# Replacements in a minibinder against spore-associated protein A

The target is spore-associated protein A from an unclassified Streptomyces.

Target sequence: MLAAGATIGLPGTAQAASAYNGACGSGYTVIDQQRLESGATVFLTYSSGGYNCVVTVREYTGVVESMNAWIMRSGDESSSDEDPGDFTSYAGPVYTYAKGSCVDWGGSYMYGSTTQRGTHCG

Starting binder sequence: SDREEYRKLQLLMRRVYAAQERARAIIADHPGDQEARDAAPHLAFLQREEPHLIRRMLEVLERMA

Here is the predicted structure of the unmutated complex.
Amino acid sequence: MLAAGATIGLPGTAQAASAYNGACGSGYTVIDQQRLESGATVFLTYSSGGYNCVVTVREYTGVVESMNAWIMRSGDESSSDEDPGDFTSYAGPVYTYAKGSCVDWGGSYMYGSTTQRGTHCG
Amino acid sequence: SDREEYRKLQLLMRRVYAAQERARAIIADHPGDQEARDAAPHLAFLQREEPHLIRRMLEVLERMA
């Protein structure tokens, strides 16, 4: 059934973004996000245990399309995690321990992508 | 440069058209299935994005006078 609850911004009226879907699990809170022009949002989350997690979540789901979500501690390739694949709803979750570090993070969906470097240091 | 930006926009438009074609094929090949029902709003979104990309390309062309 179509969404019957609150009015949600439609694409083309107010650069609507997908809602965070909770895929990082309990204890993770969204601390940043980047909307892709292709109709997905990349969420950066944080837990008090020092982990960051990224998911890329689509506005319109069901059609299999190429997606990715990735994260690493800035400057430390060995800390990288990513989830490239063909998905119907979201890519990720991907995690890295980043307490005391900056994080690089991003994701992609079809023709849209974002790369964020040197963020959320601490 | 404006020339590089225009080339990037052309590639983006090709990807948008390819995504539309995939969605249309799903609708045609799987009528009555959940895949087709999901593909319809997906296609509608892509169709609404197309004029925005065209406008951006025209703006870049105007700057390349």
């Amino acid at each position: 059934m179509l969404a019957a609850g609150a009015t949600i911004g439609l694409p083309g009226t107010a650069q609507a973004a997908s809602a965070y879907n909770g895929a990082c699990g309990s204890g993770y809170t969204v601390i940043d996000q980047q909307r892709l022009e292709s109709g997905a949002t990349v969420f950066l989350t944080y837990s008090s245990g020092g982990y960051n997690c990224v998911v890329t979540v689509r506005e319109y789901t069901g059609v299999v399309e190429s997606m990715n979500a990735w994260i690493m501690r800035s400057g430390d390739e060995s800390s990288s995690d990513e989830d490239p694949g063909d998905f119907t709803s979201y890519a990720g979750p991907v995690y890295t321990y980043a307490k005391g570090s900056c994080v690089d993070w991003g994701g992609s969906y079809m023709y849209g992508s974002t790369t964020q470097r040197g963020t959320h240091c601490g | 440069s404006d020339r590089e930006e225009y080339r990037k926009l052309q590639l983006l438009m090709r990807r948008v058209y390819a995504a539309q074609e995939r969605a249309r094929a799903i609708i045609a090949d799987h009528p009555g299935d959940q895949e087709a029902r999901d593909a319809a709003p997906h296609l509608a979104f892509l169709q609404r994005e197309e004029p925005h990309l065209i406008r951006r390309m025209l703006e870049v062309l105007e700057r390349m006078a």

All structures and outcomes described here are computed rather than measured, and real binding may differ.

## Round 1: L12→F and R56→S

The binder receives L12→F in helix 1 and R56→S in helix 2, and predicted binding is weaker. Originally, L12 rests against target Y111 and R56 forms a salt bridge with target E37. The variant cannot be placed reliably, so added bulk and lost charge both remain possible causes. The starting design stays as the template, the best design so far.

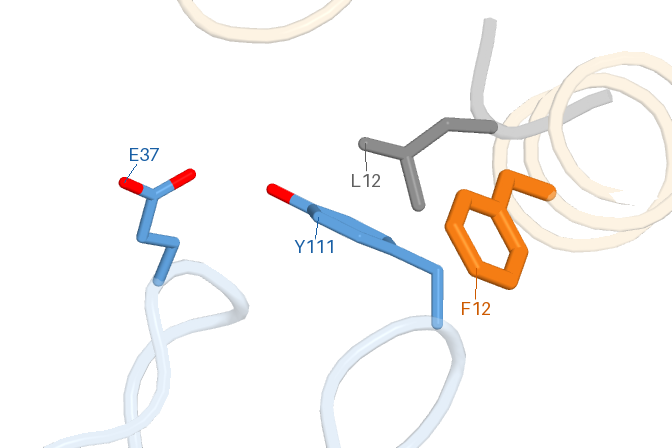
L12→F near target E37 and Y111, with the old side chain in gray, the new one in orange and target residues in blue. These views use one predicted model apiece and draw its polar contacts as dashes; a bond that most other predictions lack is treated as absent in the text.

## Round 2: R15→I

With R15→I in helix 1, the modelled interaction gets stronger. Arginine lies against target Y111, whereas isoleucine meets both Y111 and M110. Binder H42 also gains packing against target E65, and binder L46 against M110. A compact hydrophobic side chain probably suits this methionine and tyrosine loop better than a charged one. The replacement is carried forward.

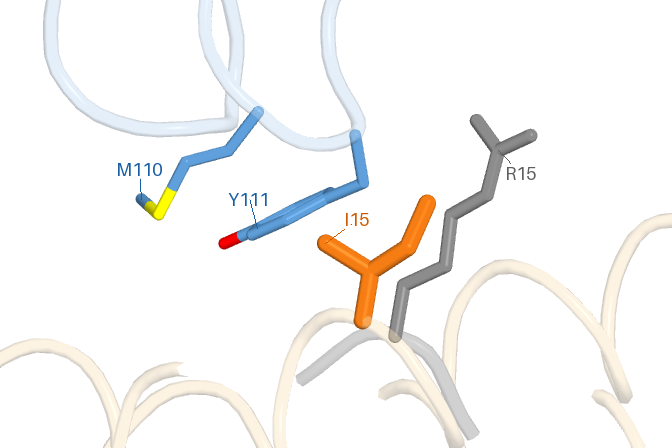
R15→I beside target M110 and Y111.

## Round 3: R22→Q and D38→L

A variant combining R22→Q in helix 1 with D38→L in helix 2 scores far below the template. Binder R22 normally pairs with target E65, while D38 sits against target G62. No dependable complex emerges. Neutral glutamine cannot preserve the salt bridge, but its effect cannot be separated from the leucine's.

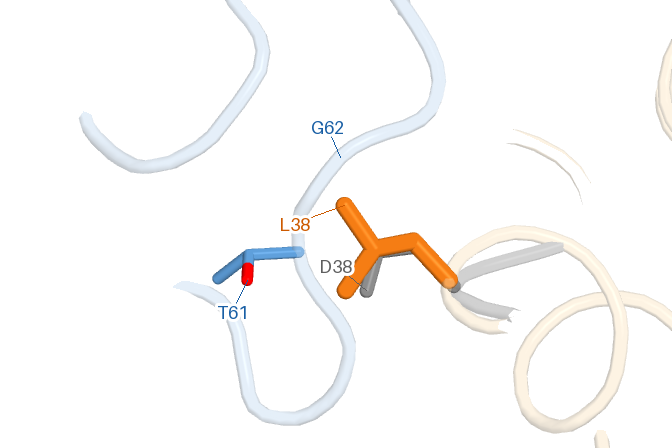
D38→L near target T61 and G62, with the variant overlaid on the template's pose.

## Round 4: L46→F and E49→I

Together, L46→F and E49→I in helix 2 are computed to be highly unfavorable. In the template, L46 contacts target M110, and E49 grazes target E37 and Y111. The variant's position is uncertain. The larger ring may crowd the target loop, or the polar glutamate may matter more than its light contact suggests.

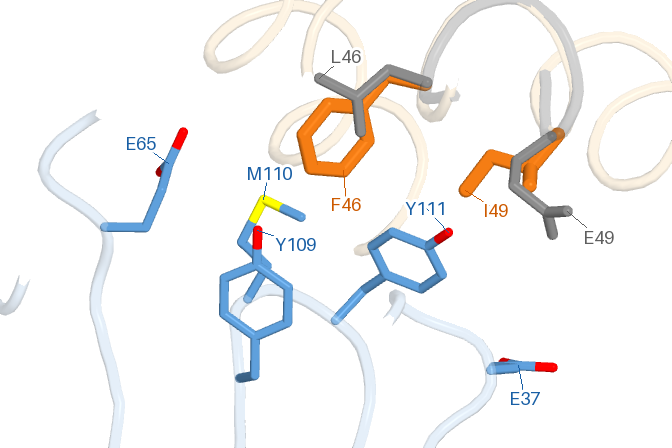
L46→F and E49→I superimposed on the template's pose, with target E37, E65, Y109, M110 and Y111.

## Round 5: R56→A

Predicted binding is much weaker with R56→A alone in helix 2. Alanine has neither the reach nor the positive charge to pair with target E37, and the binder no longer takes up a well-defined position. This suggests that the salt bridge helps anchor the helix.

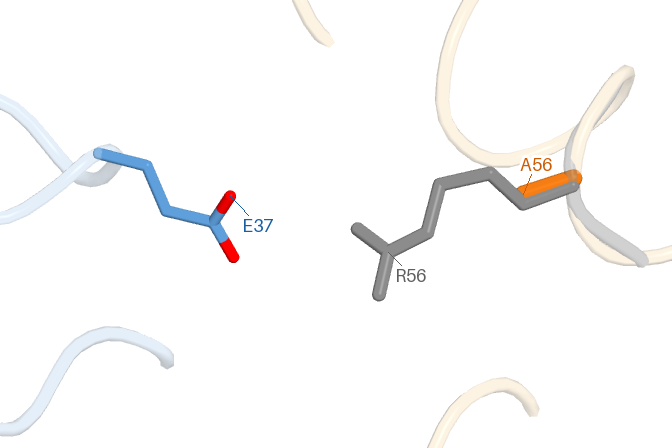
R56→A and target E37, with the variant placed in the template's pose.

## Round 6: D38→H

The helix 2 replacement D38→H scores below the template. Histidine lies against target G62 just as aspartate does, so the contacts do not explain the difference. A small, negatively charged side chain may fit better beside this loop.

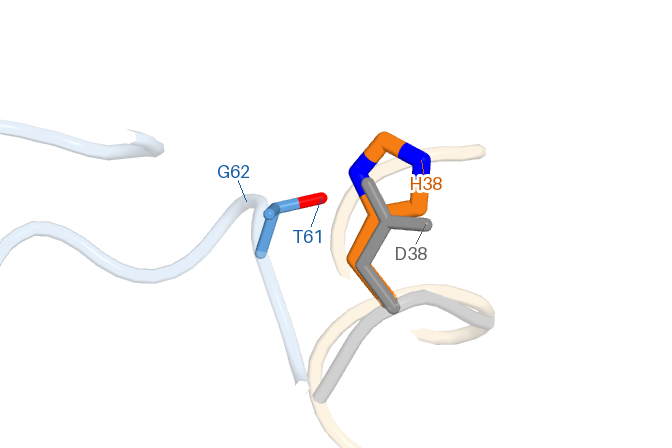
D38→H next to target T61 and G62.

## Round 7: L11→G and L53→I

When L11→G in helix 1 accompanies L53→I in helix 2, predicted binding is stronger. Neither position touches the target consistently before or after the change. An indirect effect on how the helices sit is possible, but neither replacement can be credited individually. Both enter the template.

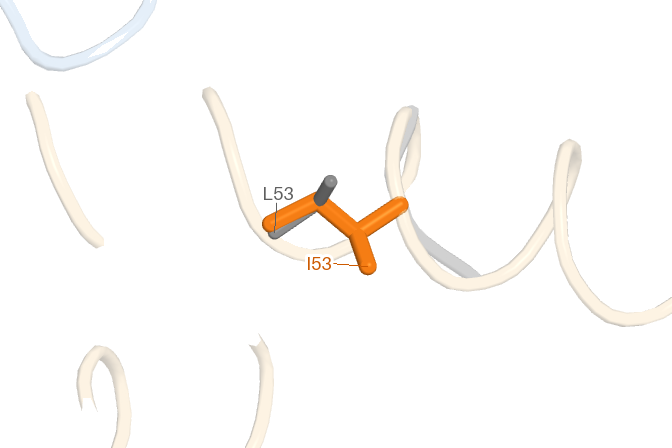
L53→I, with the previous binder overlaid on the new pose and no target residue near enough to show.

## Round 8: R56→L

The modelled interaction gets weaker with R56→L in helix 2. The salt bridge to target E37 disappears, and leucine makes no lasting contact in its place. As with alanine, a nonpolar side chain appears to be a poor substitute opposite this carboxylate.

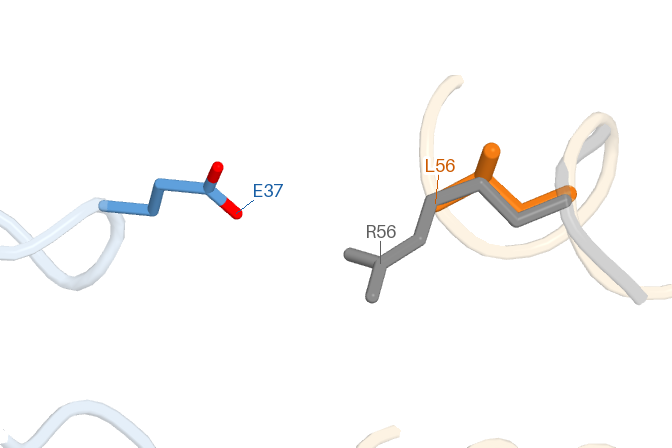
R56→L opposite target E37.

## Round 9: E49→L

On its own, E49→L in helix 2 is computed to be very unfavorable. Glutamate only brushes target E37 and Y111, yet the leucine variant has no reliable placement. Such light contacts do not readily account for the loss, although the site may need a polar group.

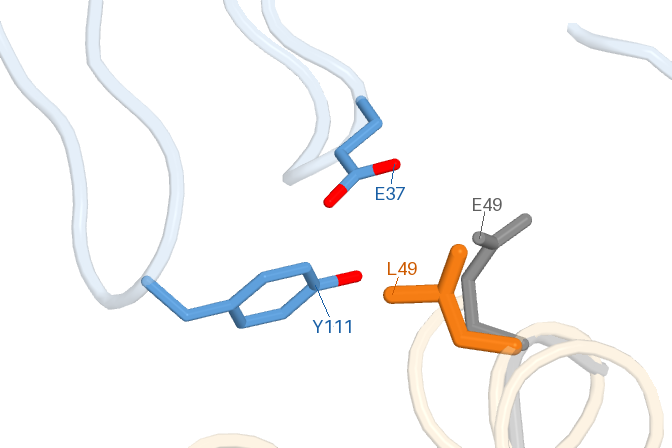
E49→L overlaid on the template's pose, near target E37 and Y111.

## Round 10: R3→W

Introducing R3→W near the start of helix 1 leaves predicted binding essentially unchanged. Neither side chain engages the target persistently, which probably explains why such different chemistry is tolerated. The template keeps R3.

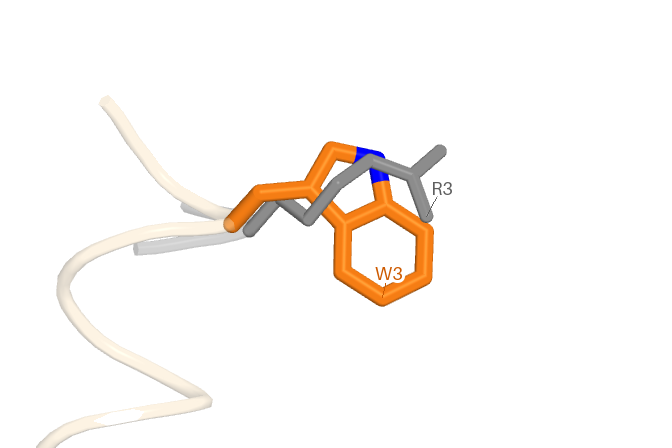
R3→W, with no target residue close enough to appear.

## Round 11: E49→R and R56→N

The helix 2 pair E49→R and R56→N scores far below the template. It removes both the glutamate bordering target E37 and Y111 and the arginine that pairs with E37. The resulting complex is too uncertain to assign contacts, but an arginine about two turns earlier on the helix does not appear to compensate.

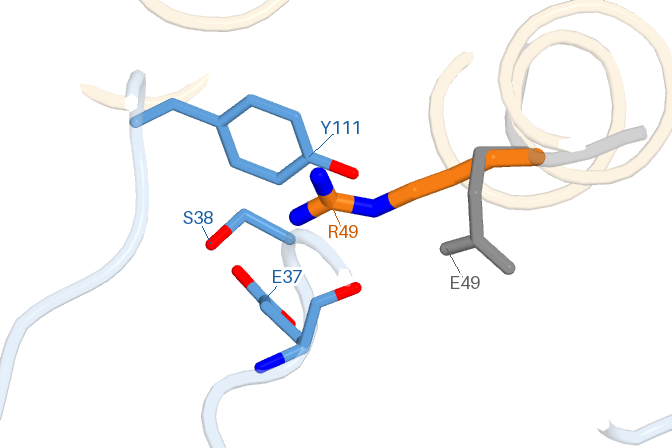
E49→R in the template's pose, with target E37, S38 and Y111.

## Round 12: H42→W and R56→L

With H42→W and R56→L in helix 2, the modelled interaction gets much weaker. Binder H42 normally nestles among target V63, E65 and M110 and hydrogen-bonds to E65, while R56 pairs with target E37. The variant finds no clear pose. Because R56→L alone costs less in the same template, tryptophan probably adds a penalty through its bulk or the loss of the hydrogen bond.

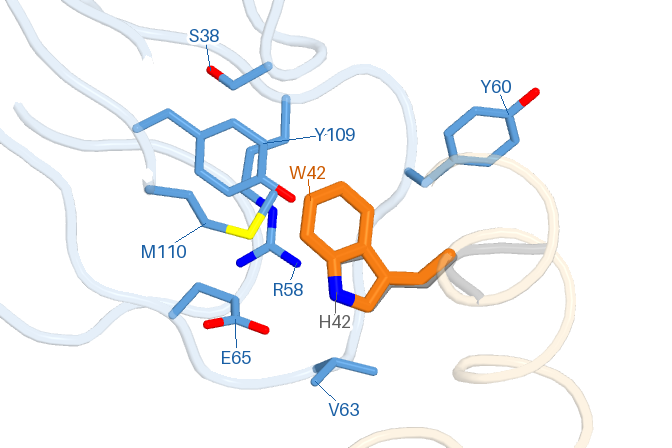
H42→W superimposed on the template's pose, among target residues including Y60, V63, E65 and M110.

## Round 13: A39→S and R56→M

Combining A39→S and R56→M in helix 2 makes predicted binding much weaker. The faint contact of A39 with target V63 and the salt bridge to target E37 both vanish, and neither new residue holds a contact. The binder also shifts, separating its D38 from target G62 and its H42 from V63. Losing the charge is a plausible cause, though serine may contribute.

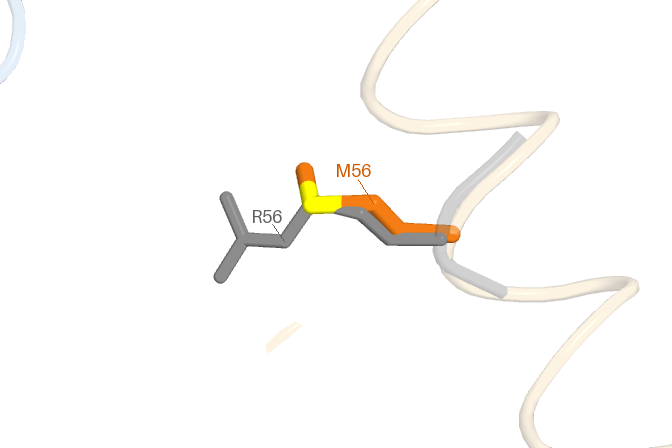
R56→M, with the template overlaid on the new pose and no target residue within drawing range.

## Round 14: F45→N

F45→N in helix 2 is computed to be strongly unfavorable. Phenylalanine spans target S38, G39 and Y60. Asparagine still meets Y60 and forms a hydrogen bond to the S38 backbone, but gives up the packing on S38 and G39. The polar bond apparently cannot make up for the broad aromatic surface.

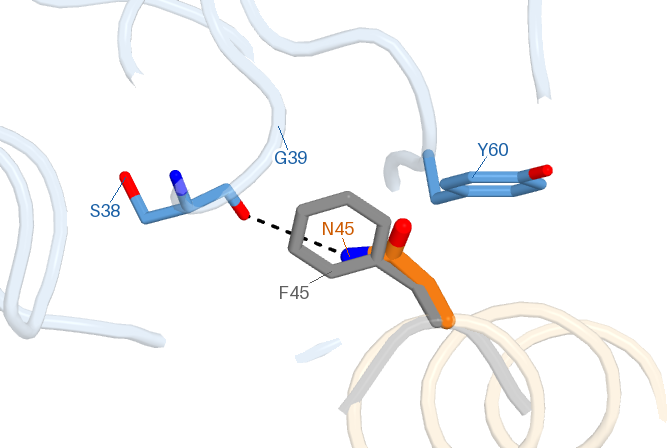
F45→N with target S38, G39 and Y60, the template overlaid on the new pose.

## Round 15: L12→M

The variant carrying L12→M in helix 1 scores above the template. Both side chains lean on target Y111, so the gain involves no new partner for this position. Flexible, unbranched methionine may fit the ring more closely, and sulfur often interacts well with aromatic groups. M12 joins the template.

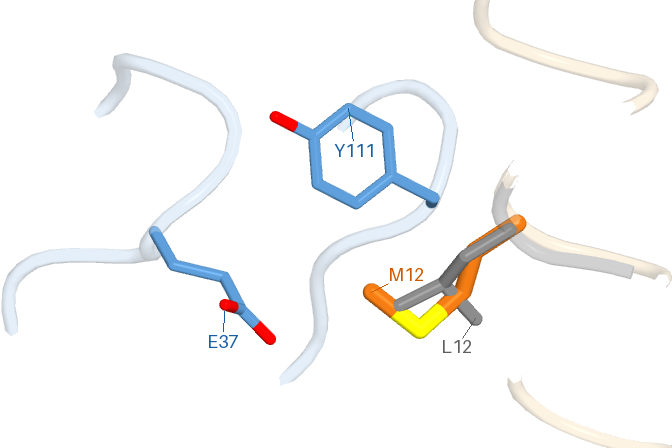
L12→M near target E37 and Y111.

## Round 16: I53→W

After I53→W in helix 2, predicted binding is weaker. In the current template, I53 contacts target Y111, and binder E49 hydrogen-bonds to that tyrosine. Tryptophan keeps the Y111 contact and reaches target E37, but the E49 bond is lost. The large ring may disturb the arrangement around the tyrosine.

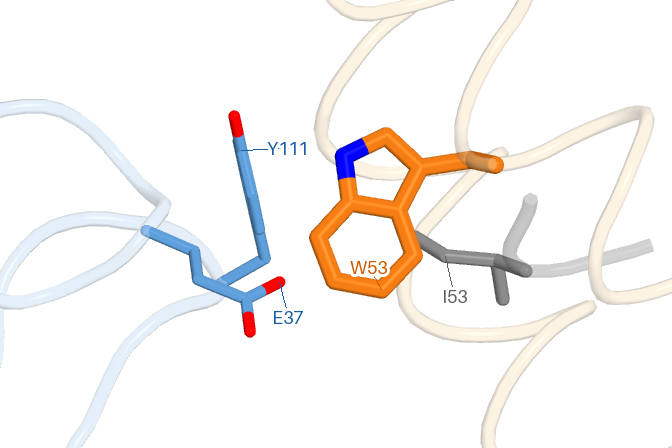
I53→W alongside target E37 and Y111.

## Round 17: H42→M

With H42→M in helix 2, the modelled interaction gets weaker. Methionine preserves packing against target V63, E65 and M110 and adds Y60, but lacks histidine's hydrogen bond to E65. Binder L46 also leaves M110, and binder E49 loses its bond to target Y111. Histidine's compact polar ring seems to help seat the helix.

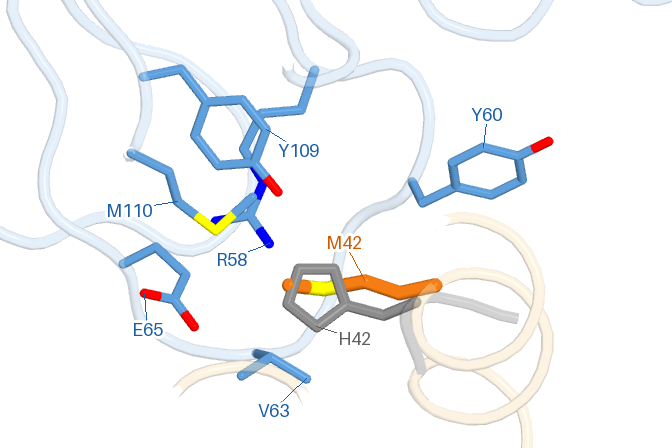
H42→M surrounded by target R58, Y60, V63, E65, Y109 and M110.

## The final design and what the target favors

The best design overall is the template from round 15, which carries L11→G, L12→M, R15→I and L53→I. It scores far above the starting design, and its interface is predicted with confidence.

Final binder sequence: SDREEYRKLQGMMRIVYAAQERARAIIADHPGDQEARDAAPHLAFLQREEPHIIRRMLEVLERMA

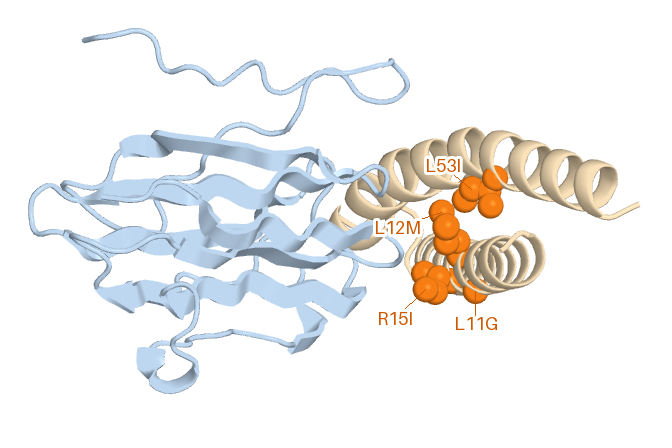
The final complex, with the target in pale blue, the binder in pale orange and side chains that differ from the start as orange spheres.

The predictions favor moderately sized hydrophobic side chains around target M110 and Y111, supplied by binder M12, I15, V16, L46 and I53. They also favor aromatic F45 across target S38, G39 and Y60. Binder I26, D38 and P41 meet the target loop from Y60 to V63, with aspartate preferred over histidine at position 38. Binder V16, I26 and P41 are never varied, so their preferences are untested.

The favored polar contacts join binder R56 to target E37, binder H42 and R22 to target E65, and binder E49 to target Y111, although R22 is never replaced alone. The predictions argue against removing the charge at binder position 56, making 49 hydrophobic, placing a small polar residue at 45, or accepting extra packing at 42 or 53 at the expense of hydrogen bonds.